User: An arginine on a strand of this Neisseria phage associated protein meets both chains of my antibody Fv. How do mutations around the site fare?

Target: METEYVYHDAVLLKAALAGRVFSLNVWLYPVYYPGGKEVRFEFEGCTDVSVFEHWLRQYAAVCVEDGDDECGLRVEGLAITGREGGLFTARFACDYLPVLRFNFSVLRETV

Starting Fv: VH: QVQLVQSGAEVKKPGASVKVSCKAFGYTFTSNRIHWVRQAPGQGLEWVGWISTYRGKTNYAQKFQGRVTMTRDTSISTAYMELSRLRSDDTAVYYCARIEDGVYSLAIWGQGTMVTVSS VL: DIQMTQSPSSVSASVGDRVTIACRASESVNTDLNWYQQRPGKAPQLLIYAASDLHSGVPSRFSGSGSGTDFTLTINSLQPEDFATYYCQQDFSYPYTFGGGTKLEIK

Predicted structure:
Amino acid sequence: METEYVYHDAVLLKAALAGRVFSLNVWLYPVYYPGGKEVRFEFEGCTDVSVFEHWLRQYAAVCVEDGDDECGLRVEGLAITGREGGLFTARFACDYLPVLRFNFSVLRETV
Amino acid sequence: QVQLVQSGAEVKKPGASVKVSCKAFGYTFTSNRIHWVRQAPGQGLEWVGWISTYRGKTNYAQKFQGRVTMTRDTSISTAYMELSRLRSDDTAVYYCARIEDGVYSLAIWGQGTMVTVSS
Amino acid sequence: DIQMTQSPSSVSASVGDRVTIACRASESVNTDLNWYQQRPGKAPQLLIYAASDLHSGVPSRFSGSGSGTDFTLTINSLQPEDFATYYCQQDFSYPYTFGGGTKLEIK
Repeated sequence: METEYVYHDAVLLKAALAGRVFSLNVWLYPVYYPGGKEVRFEFEGCTDVSVFEHWLRQYAAVCVEDGDDECGLRVEGLAITGREGGLFTARFACDYLPVLRFNFSVLRETV
Repeated sequence: QVQLVQSGAEVKKPGASVKVSCKAFGYTFTSNRIHWVRQAPGQGLEWVGWISTYRGKTNYAQKFQGRVTMTRDTSISTAYMELSRLRSDDTAVYYCARIEDGVYSLAIWGQGTMVTVSS
Repeated sequence: DIQMTQSPSSVSASVGDRVTIACRASESVNTDLNWYQQRPGKAPQLLIYAASDLHSGVPSRFSGSGSGTDFTLTINSLQPEDFATYYCQQDFSYPYTFGGGTKLEIK
């Protein structure tokens, strides 16, 4: 399952983990999406939630330093590849933070 | 077509500073950070830090904090790394690098800039 | 900082041989482990990312495995162009850190 969006100049608004659901709120750049477009990605059935602990700690430090509860970090990309057993691997890169790689079973997108 | 081209070799005396440039081609410069990595002759690789080309914010390895300054000029798509108070063990090849789309590991590297510090 | 330890530091081998290089992280890096090949006078070239994924254009005789703290790079049926230095590198947390390198020499 690969994402259909162009992430060039997109902005990460928020990242969060709740149980086994990792979520990203992304603002897609108006040149490619007239008027801009906010997409919420929910990665459900994350198989090893411990991979998020270190990354989310760094995310919180960067966003708290900026003094806002919504992150304004430029997205460098999001890629998803299929794995065996009905699983997928996501790779997410944004400014300031190391690349985040994790496995999940279902992607849901809301606008 | 994405390419990073660095400035030429430098020879410096201990106590001086050096500023290495890294010019980006083939992509929108502000869309990706620039990382800096060095390699002393016959030695391994050492990450120095990165600069966010969009915001200009930096992240330095603790070893270099206080001696390294990374900057960029978005009008000419160029990143800079300046290292001050040079000593002989700063002799190294200095590389700039960025992630490759889809992979997101450092896969696009400049050709390197040799900096020699000798009395 | 996460320390990366490579072994061996050098290996002497012949064309056609199988070589395995080990990399150990001082704490878990999950699968955020890259392998680079570096020829003399050249920048490092990415071979393997995310522990086991081949970078585009890398021959299938290269493979990577491992997760957590212990990783291996395997080169099956060495070719003349494979004689180079190999580095592991973690991109799990800052500072990014590299192993000390493994020099692969022709016997």

Advisor: Every structure here is computed, and every binding verdict is a prediction from a modelled interface, not a measurement. That arginine is Arg101. Target residues carry no prefix, while H: and L: mark the antibody's heavy and light chains, each numbered sequentially.

User: The first round is H:S52D. This CDR-H2 serine hydrogen-bonds to Asp95 and rests against Tyr96.

Advisor: The variant is a much poorer predicted binder than the start, with no reliable bound arrangement. Aspartate probably puts a repelling negative charge beside Asp95.

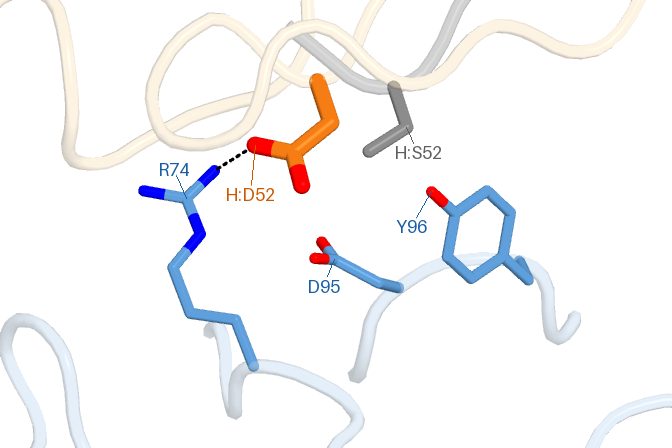
H:S52D near Arg74, Asp95 and Tyr96, with the old side chain gray, the new one orange and target residues blue. Dashes in these pictures mark polar contacts in a single prediction; the description keeps to bonds found in a majority of the models.

User: What about H:S105I, in CDR-H3? The serine hydrogen-bonds to Arg101.

Advisor: It is predicted to be strongly deleterious. The resulting geometry is uncertain, but isoleucine has no hydroxyl to offer the arginine and may crowd it.

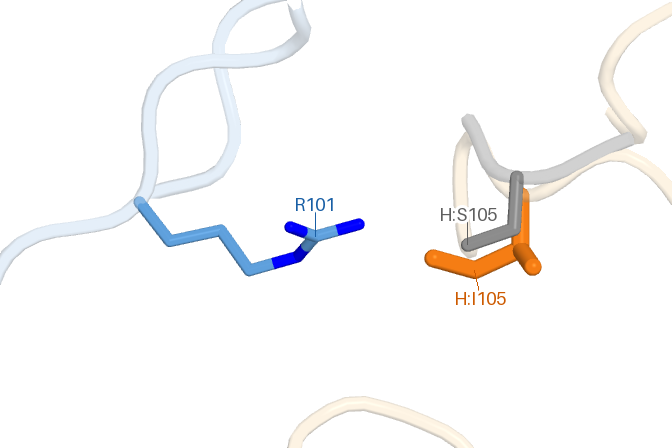
H:S105I beside Arg101.

User: L:Asp91, in CDR-L3, forms a salt bridge with Arg101. How does L:D91I do?

Advisor: It gives a far poorer predicted binder that cannot be placed with confidence. Arg101 likely suffers from having a hydrocarbon where its countercharge was.

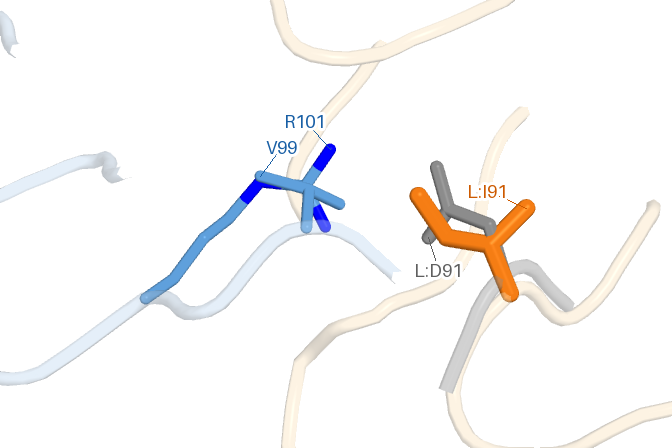
L:D91I laid onto the earlier pose, with Val99 and Arg101.

User: Next is H:Y104L. This CDR-H3 tyrosine lies against Gly77, Ala79, Arg91, Ala93 and Val99, and hydrogen-bonds to the Leu78 backbone.

Advisor: Leucine is predicted to be highly deleterious, and no dependable complex emerges. The small glycine and alanines on these strands plausibly leave a shallow surface that a flat ring covers better than a branched chain.

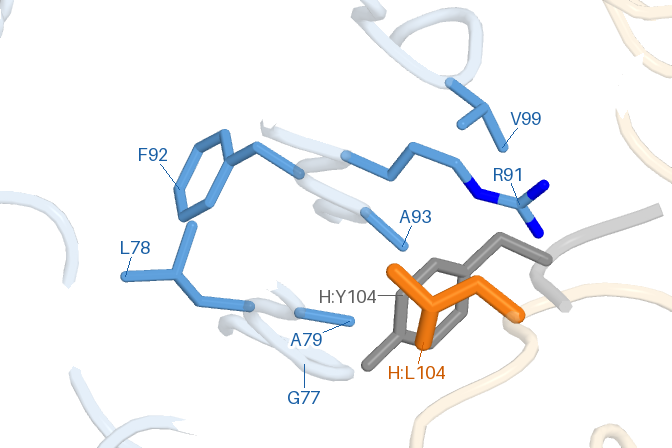
H:Y104L among Gly77, Leu78, Ala79, Arg91, Ala93 and Val99.

User: And L:Y49R, at a framework tyrosine that leans on Arg91?

Advisor: This is a much poorer predicted binder. Its contacts are unresolved, though repulsion between the new arginine and Arg91 is a reasonable guess.

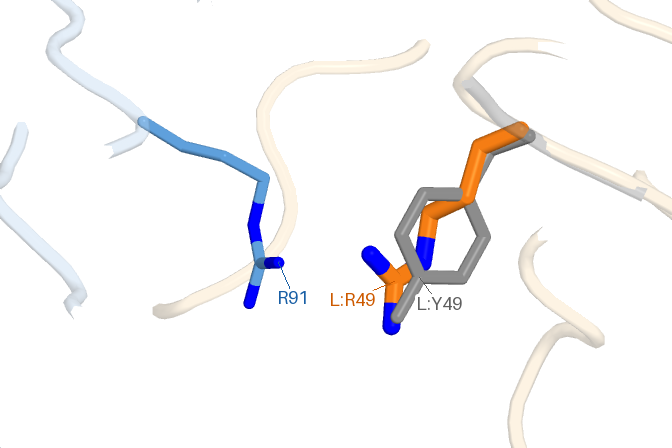
L:Y49R superimposed on the earlier pose, beside Arg91.

User: Back at the tyrosine lying across Gly77 and Ala93, what does H:Y104N do?

Advisor: The mutation is predicted to be severely deleterious, leaving the binding mode unclear. Asparagine can form hydrogen bonds, but is probably too small and polar to cover this largely nonpolar patch.

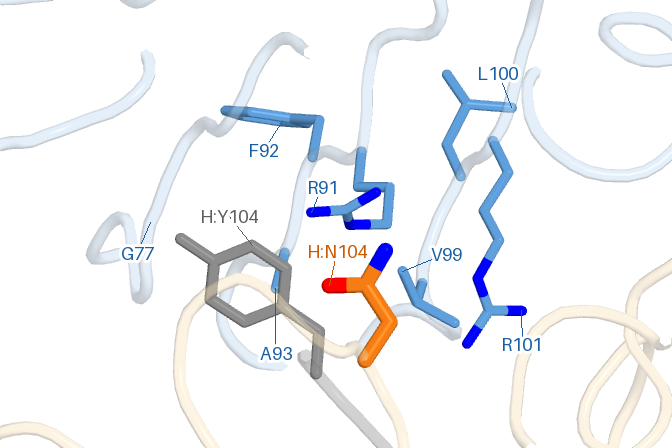
H:Y104N laid onto the earlier pose, near Gly77, Arg91, Ala93 and Val99.

User: This round pairs H:R33F with H:Y54Q. H:Arg33, in CDR-H1, forms salt bridges with Glu76 and Asp95, makes backbone-mediated hydrogen bonds with Glu76, Cys94 and Leu97, and touches Tyr96. H:Tyr54, in CDR-H2, sits against Arg74.

Advisor: Together they make a far poorer predicted binder with no trustworthy structure, so the start remains the best design so far. Losing the arginine's polar network could explain it, but the two mutations are not separated here.

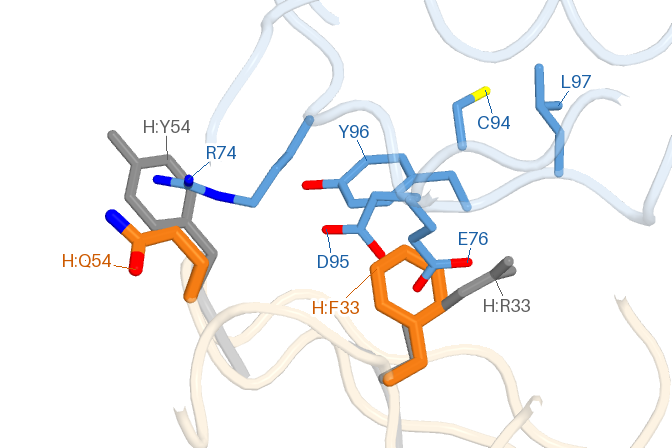
H:R33F and H:Y54Q overlaid on the earlier pose, with Arg74, Glu76, Asp95 and Tyr96.

User: What of L:N30Y? This CDR-L1 asparagine touches Val51, on a target helix.

Advisor: The variant is a better predicted binder and becomes the best design so far. L:Tyr30 keeps the Val51 contact and also rests against Ser50, hydrogen-bonding to it. Elsewhere, L:Tyr96 loses touch with Pro98. The larger side chain seems to cover enough of the helix to outweigh that loss.

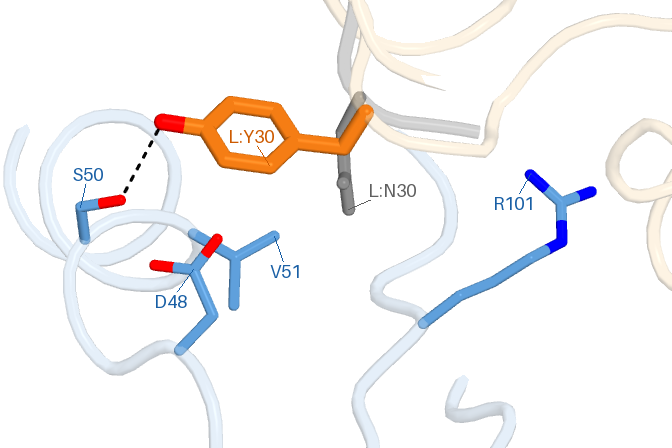
L:N30Y with Asp48, Ser50, Val51 and Arg101.

User: Keeping L:N30Y, what happens with H:G102A? The backbone of this CDR-H3 glycine hydrogen-bonds to Arg91.

Advisor: Adding just a methyl group is predicted to be strongly deleterious. No reliable contacts explain why; the loop may need a backbone shape that favors glycine, or simply lack room.

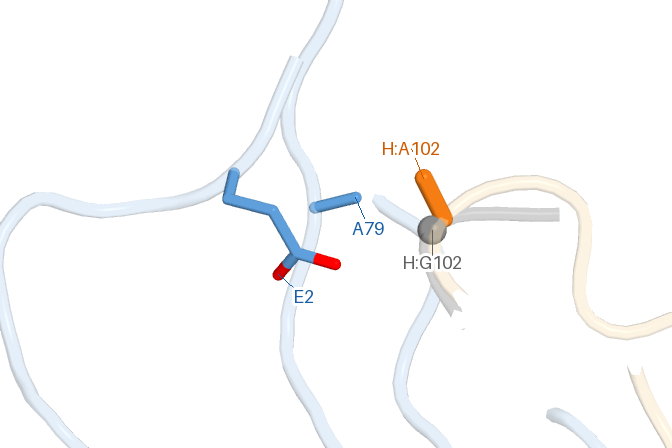
H:G102A with Glu2 and Ala79.

User: Suppose H:G102A comes with H:S105Y, changing the residues that hydrogen-bond to Arg91 and Arg101, respectively.

Advisor: That is a much poorer predicted binder than the best design so far, and its placement is doubtful. The alanine alone already has a large predicted cost, so this says little about tyrosine except that it offers no rescue.

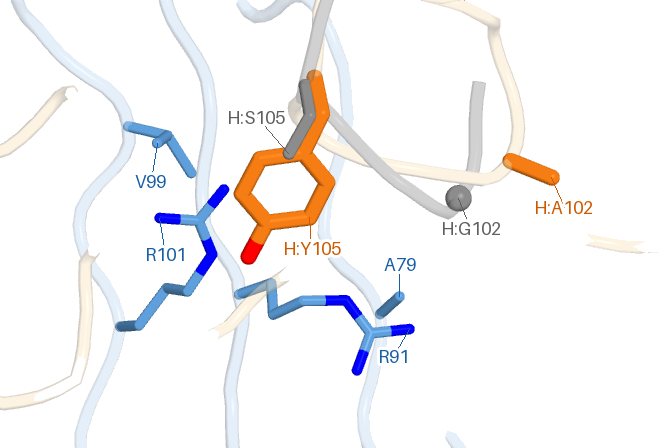
H:G102A and H:S105Y laid onto the earlier pose, with Ala79, Arg91, Val99 and Arg101.

User: L:Asn34, in CDR-L1, only grazes Arg101. How about L:N34Y?

Advisor: It is predicted to be very deleterious, with no well-defined complex. So faint a contact hardly accounts for that. This position usually lies near the junction of the antibody's chains, where a bulky ring might displace the binding loops.

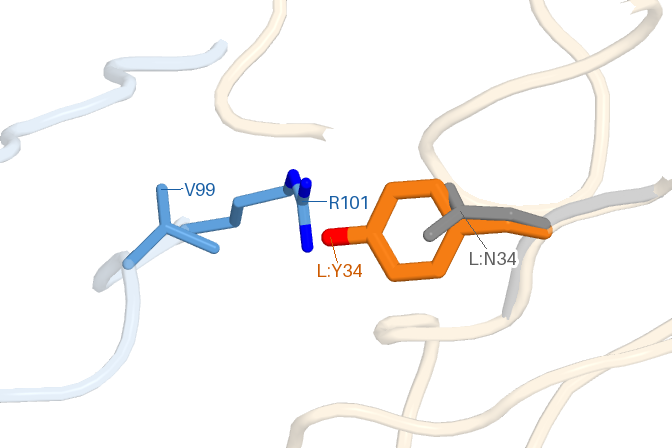
L:N34Y superimposed on the earlier pose, near Val99 and Arg101.

User: And H:Y54K? In the best design so far, this tyrosine both lies against Arg74 and hydrogen-bonds to it.

Advisor: Lysine yields a far poorer predicted binder. Where it sits is uncertain, but it presumably trades a favorable ring contact for a like charge beside Arg74.

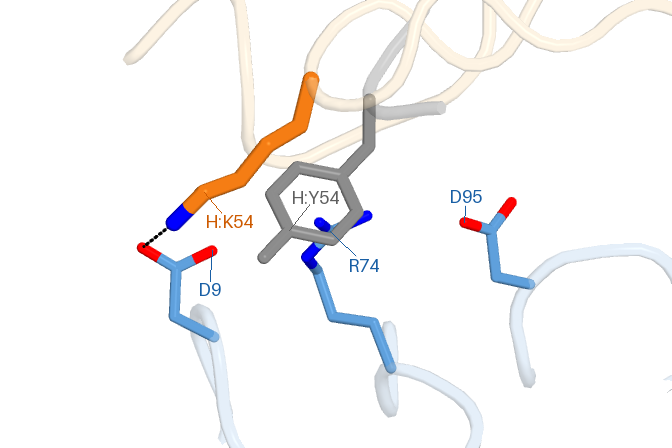
H:Y54K with Asp9, Arg74 and Asp95.

User: Now consider H:Y104I. The tyrosine currently contacts Gly77, Arg91, Ala93 and Val99, and still bonds to the Leu78 backbone.

Advisor: Isoleucine is predicted to be highly deleterious and gives no convincing fit. As with leucine, hydrophobicity alone appears unable to replace the ring's shape and reach.

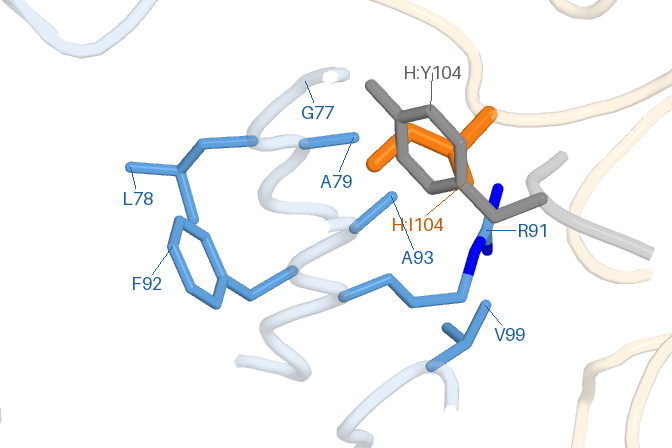
H:Y104I among Gly77, Leu78, Ala79, Arg91, Ala93 and Val99.

User: What about H:N32F with H:Y104F? The CDR-H1 asparagine only brushes Glu76, while the tyrosine has those same contacts.

Advisor: The pair is predicted to be beneficial, and both join L:N30Y in the best design so far. H:Phe32 settles against Glu76. H:Phe104 gives up the hydrogen bond but lies against Gly77, Leu78, Ala79, Arg91, Ala93 and Val99, and L:Asp91 gains contact with Val99. Neither mutation can take the credit alone, although the ring at H:104 seems to matter more than its hydroxyl.

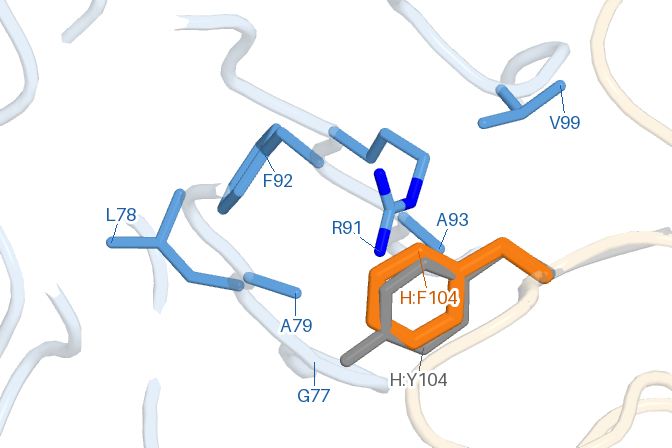
H:Y104F with Gly77, Leu78, Ala79, Arg91, Ala93 and Val99.

User: From there, H:F104R replaces the ring covering that patch. What follows?

Advisor: A much poorer predicted binder, without a credible docking arrangement. Arginine would probably bury a charge against nonpolar residues, close to the equally positive Arg91.

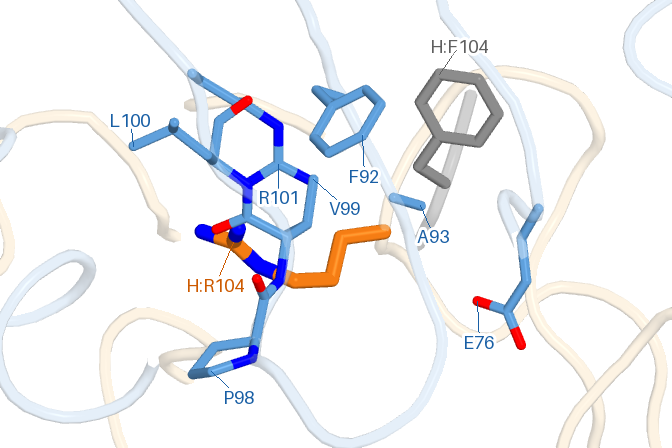
H:F104R laid onto the earlier pose, near Glu76, Ala93, Val99 and Arg101.

User: Take L:D91Q with L:Y94L, both in CDR-L3. The aspartate pairs with Arg101 and touches Val99. The tyrosine lies along Tyr96, Leu97 and Pro98, hydrogen-bonding to the backbones of Tyr96 and Leu97.

Advisor: This combination is predicted to be severely deleterious, and its interface is unresolved. Glutamine removes the charge, while leucine removes the ring and hydroxyl. Either or both could be responsible.

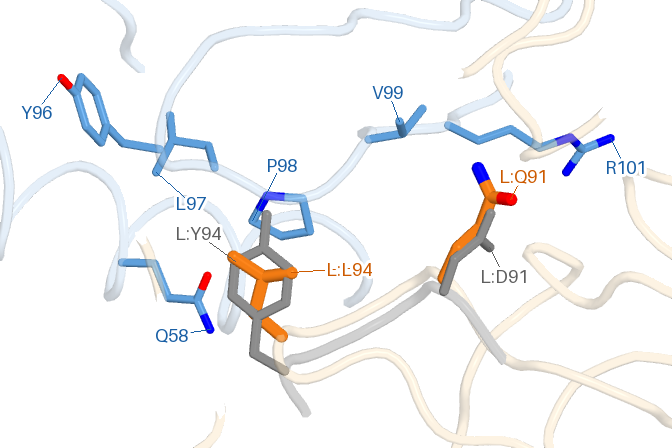
L:D91Q and L:Y94L with Tyr96, Leu97, Pro98, Val99 and Arg101.

User: How does L:D32N fare? This CDR-L1 aspartate rests against Arg101 and forms a salt bridge with it.

Advisor: It is a far better predicted binder, and the mutation is kept. L:Asn32 stays against Arg101 and hydrogen-bonds to the Val99 backbone, while L:Tyr49 regains contact with Arg91. An amide can donate a hydrogen bond where a carboxylate cannot. With L:Asp91 still pairing with Arg101, that bond may be worth more than another negative charge.

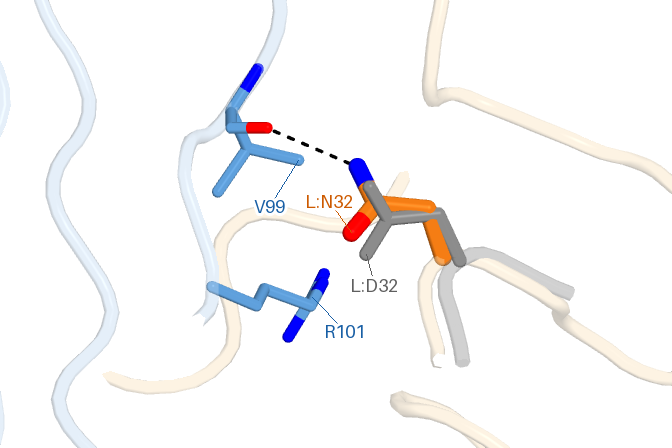
L:D32N beside Val99 and Arg101.

User: Which design ranks highest overall?

Advisor: The one carrying H:N32F, H:Y104F, L:N30Y and L:D32N. It is a far better predicted binder than the start, with a confidently modelled interface.

Its sequence is: VH: QVQLVQSGAEVKKPGASVKVSCKAFGYTFTSFRIHWVRQAPGQGLEWVGWISTYRGKTNYAQKFQGRVTMTRDTSISTAYMELSRLRSDDTAVYYCARIEDGVFSLAIWGQGTMVTVSS VL: DIQMTQSPSSVSASVGDRVTIACRASESVYTNLNWYQQRPGKAPQLLIYAASDLHSGVPSRFSGSGSGTDFTLTINSLQPEDFATYYCQQDFSYPYTFGGGTKLEIK

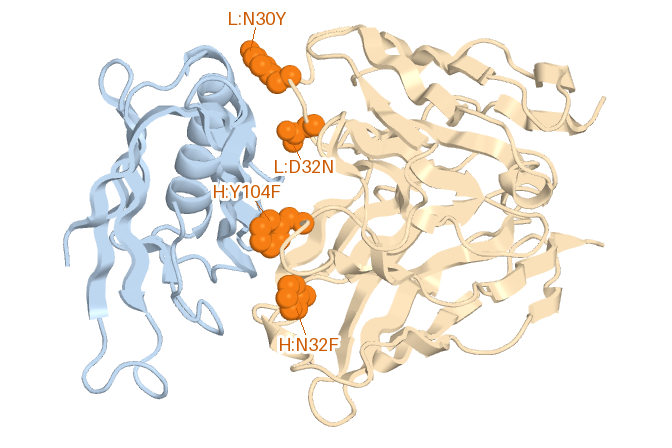
The whole final complex, with the target pale blue, the binder pale orange and side chains that differ from the start as orange spheres.

User: So what does this target want from a binder?

Advisor: The predictions favor an aromatic ring at H:104, over the patch around Gly77, Ala93 and Val99. They also favor tyrosines at H:54 and L:49, against Arg74 and Arg91, and at L:30, against the helix bearing Ser50 and Val51. Around Arg101, the preferred set is aspartate at L:91 for the salt bridge, a small hydroxyl at H:105, and a neutral amide at L:32 that reaches the Val99 backbone.

Along Glu76 and the loop from Asp95 to Pro98, the best model uses a neutral hydrogen-bonding H:Ser52, a positive H:Arg33, and the rings of H:Phe32 and L:Tyr94. The last three change only in paired mutations, so their individual worth is less certain.

The predictions argue against branched, small polar or positive replacements at H:104, and against added bulk at H:Gly102, H:Ser105 or L:Asn34. They also disfavor like charges facing each other, whether an acid beside Asp95 or a base beside Arg74 or Arg91.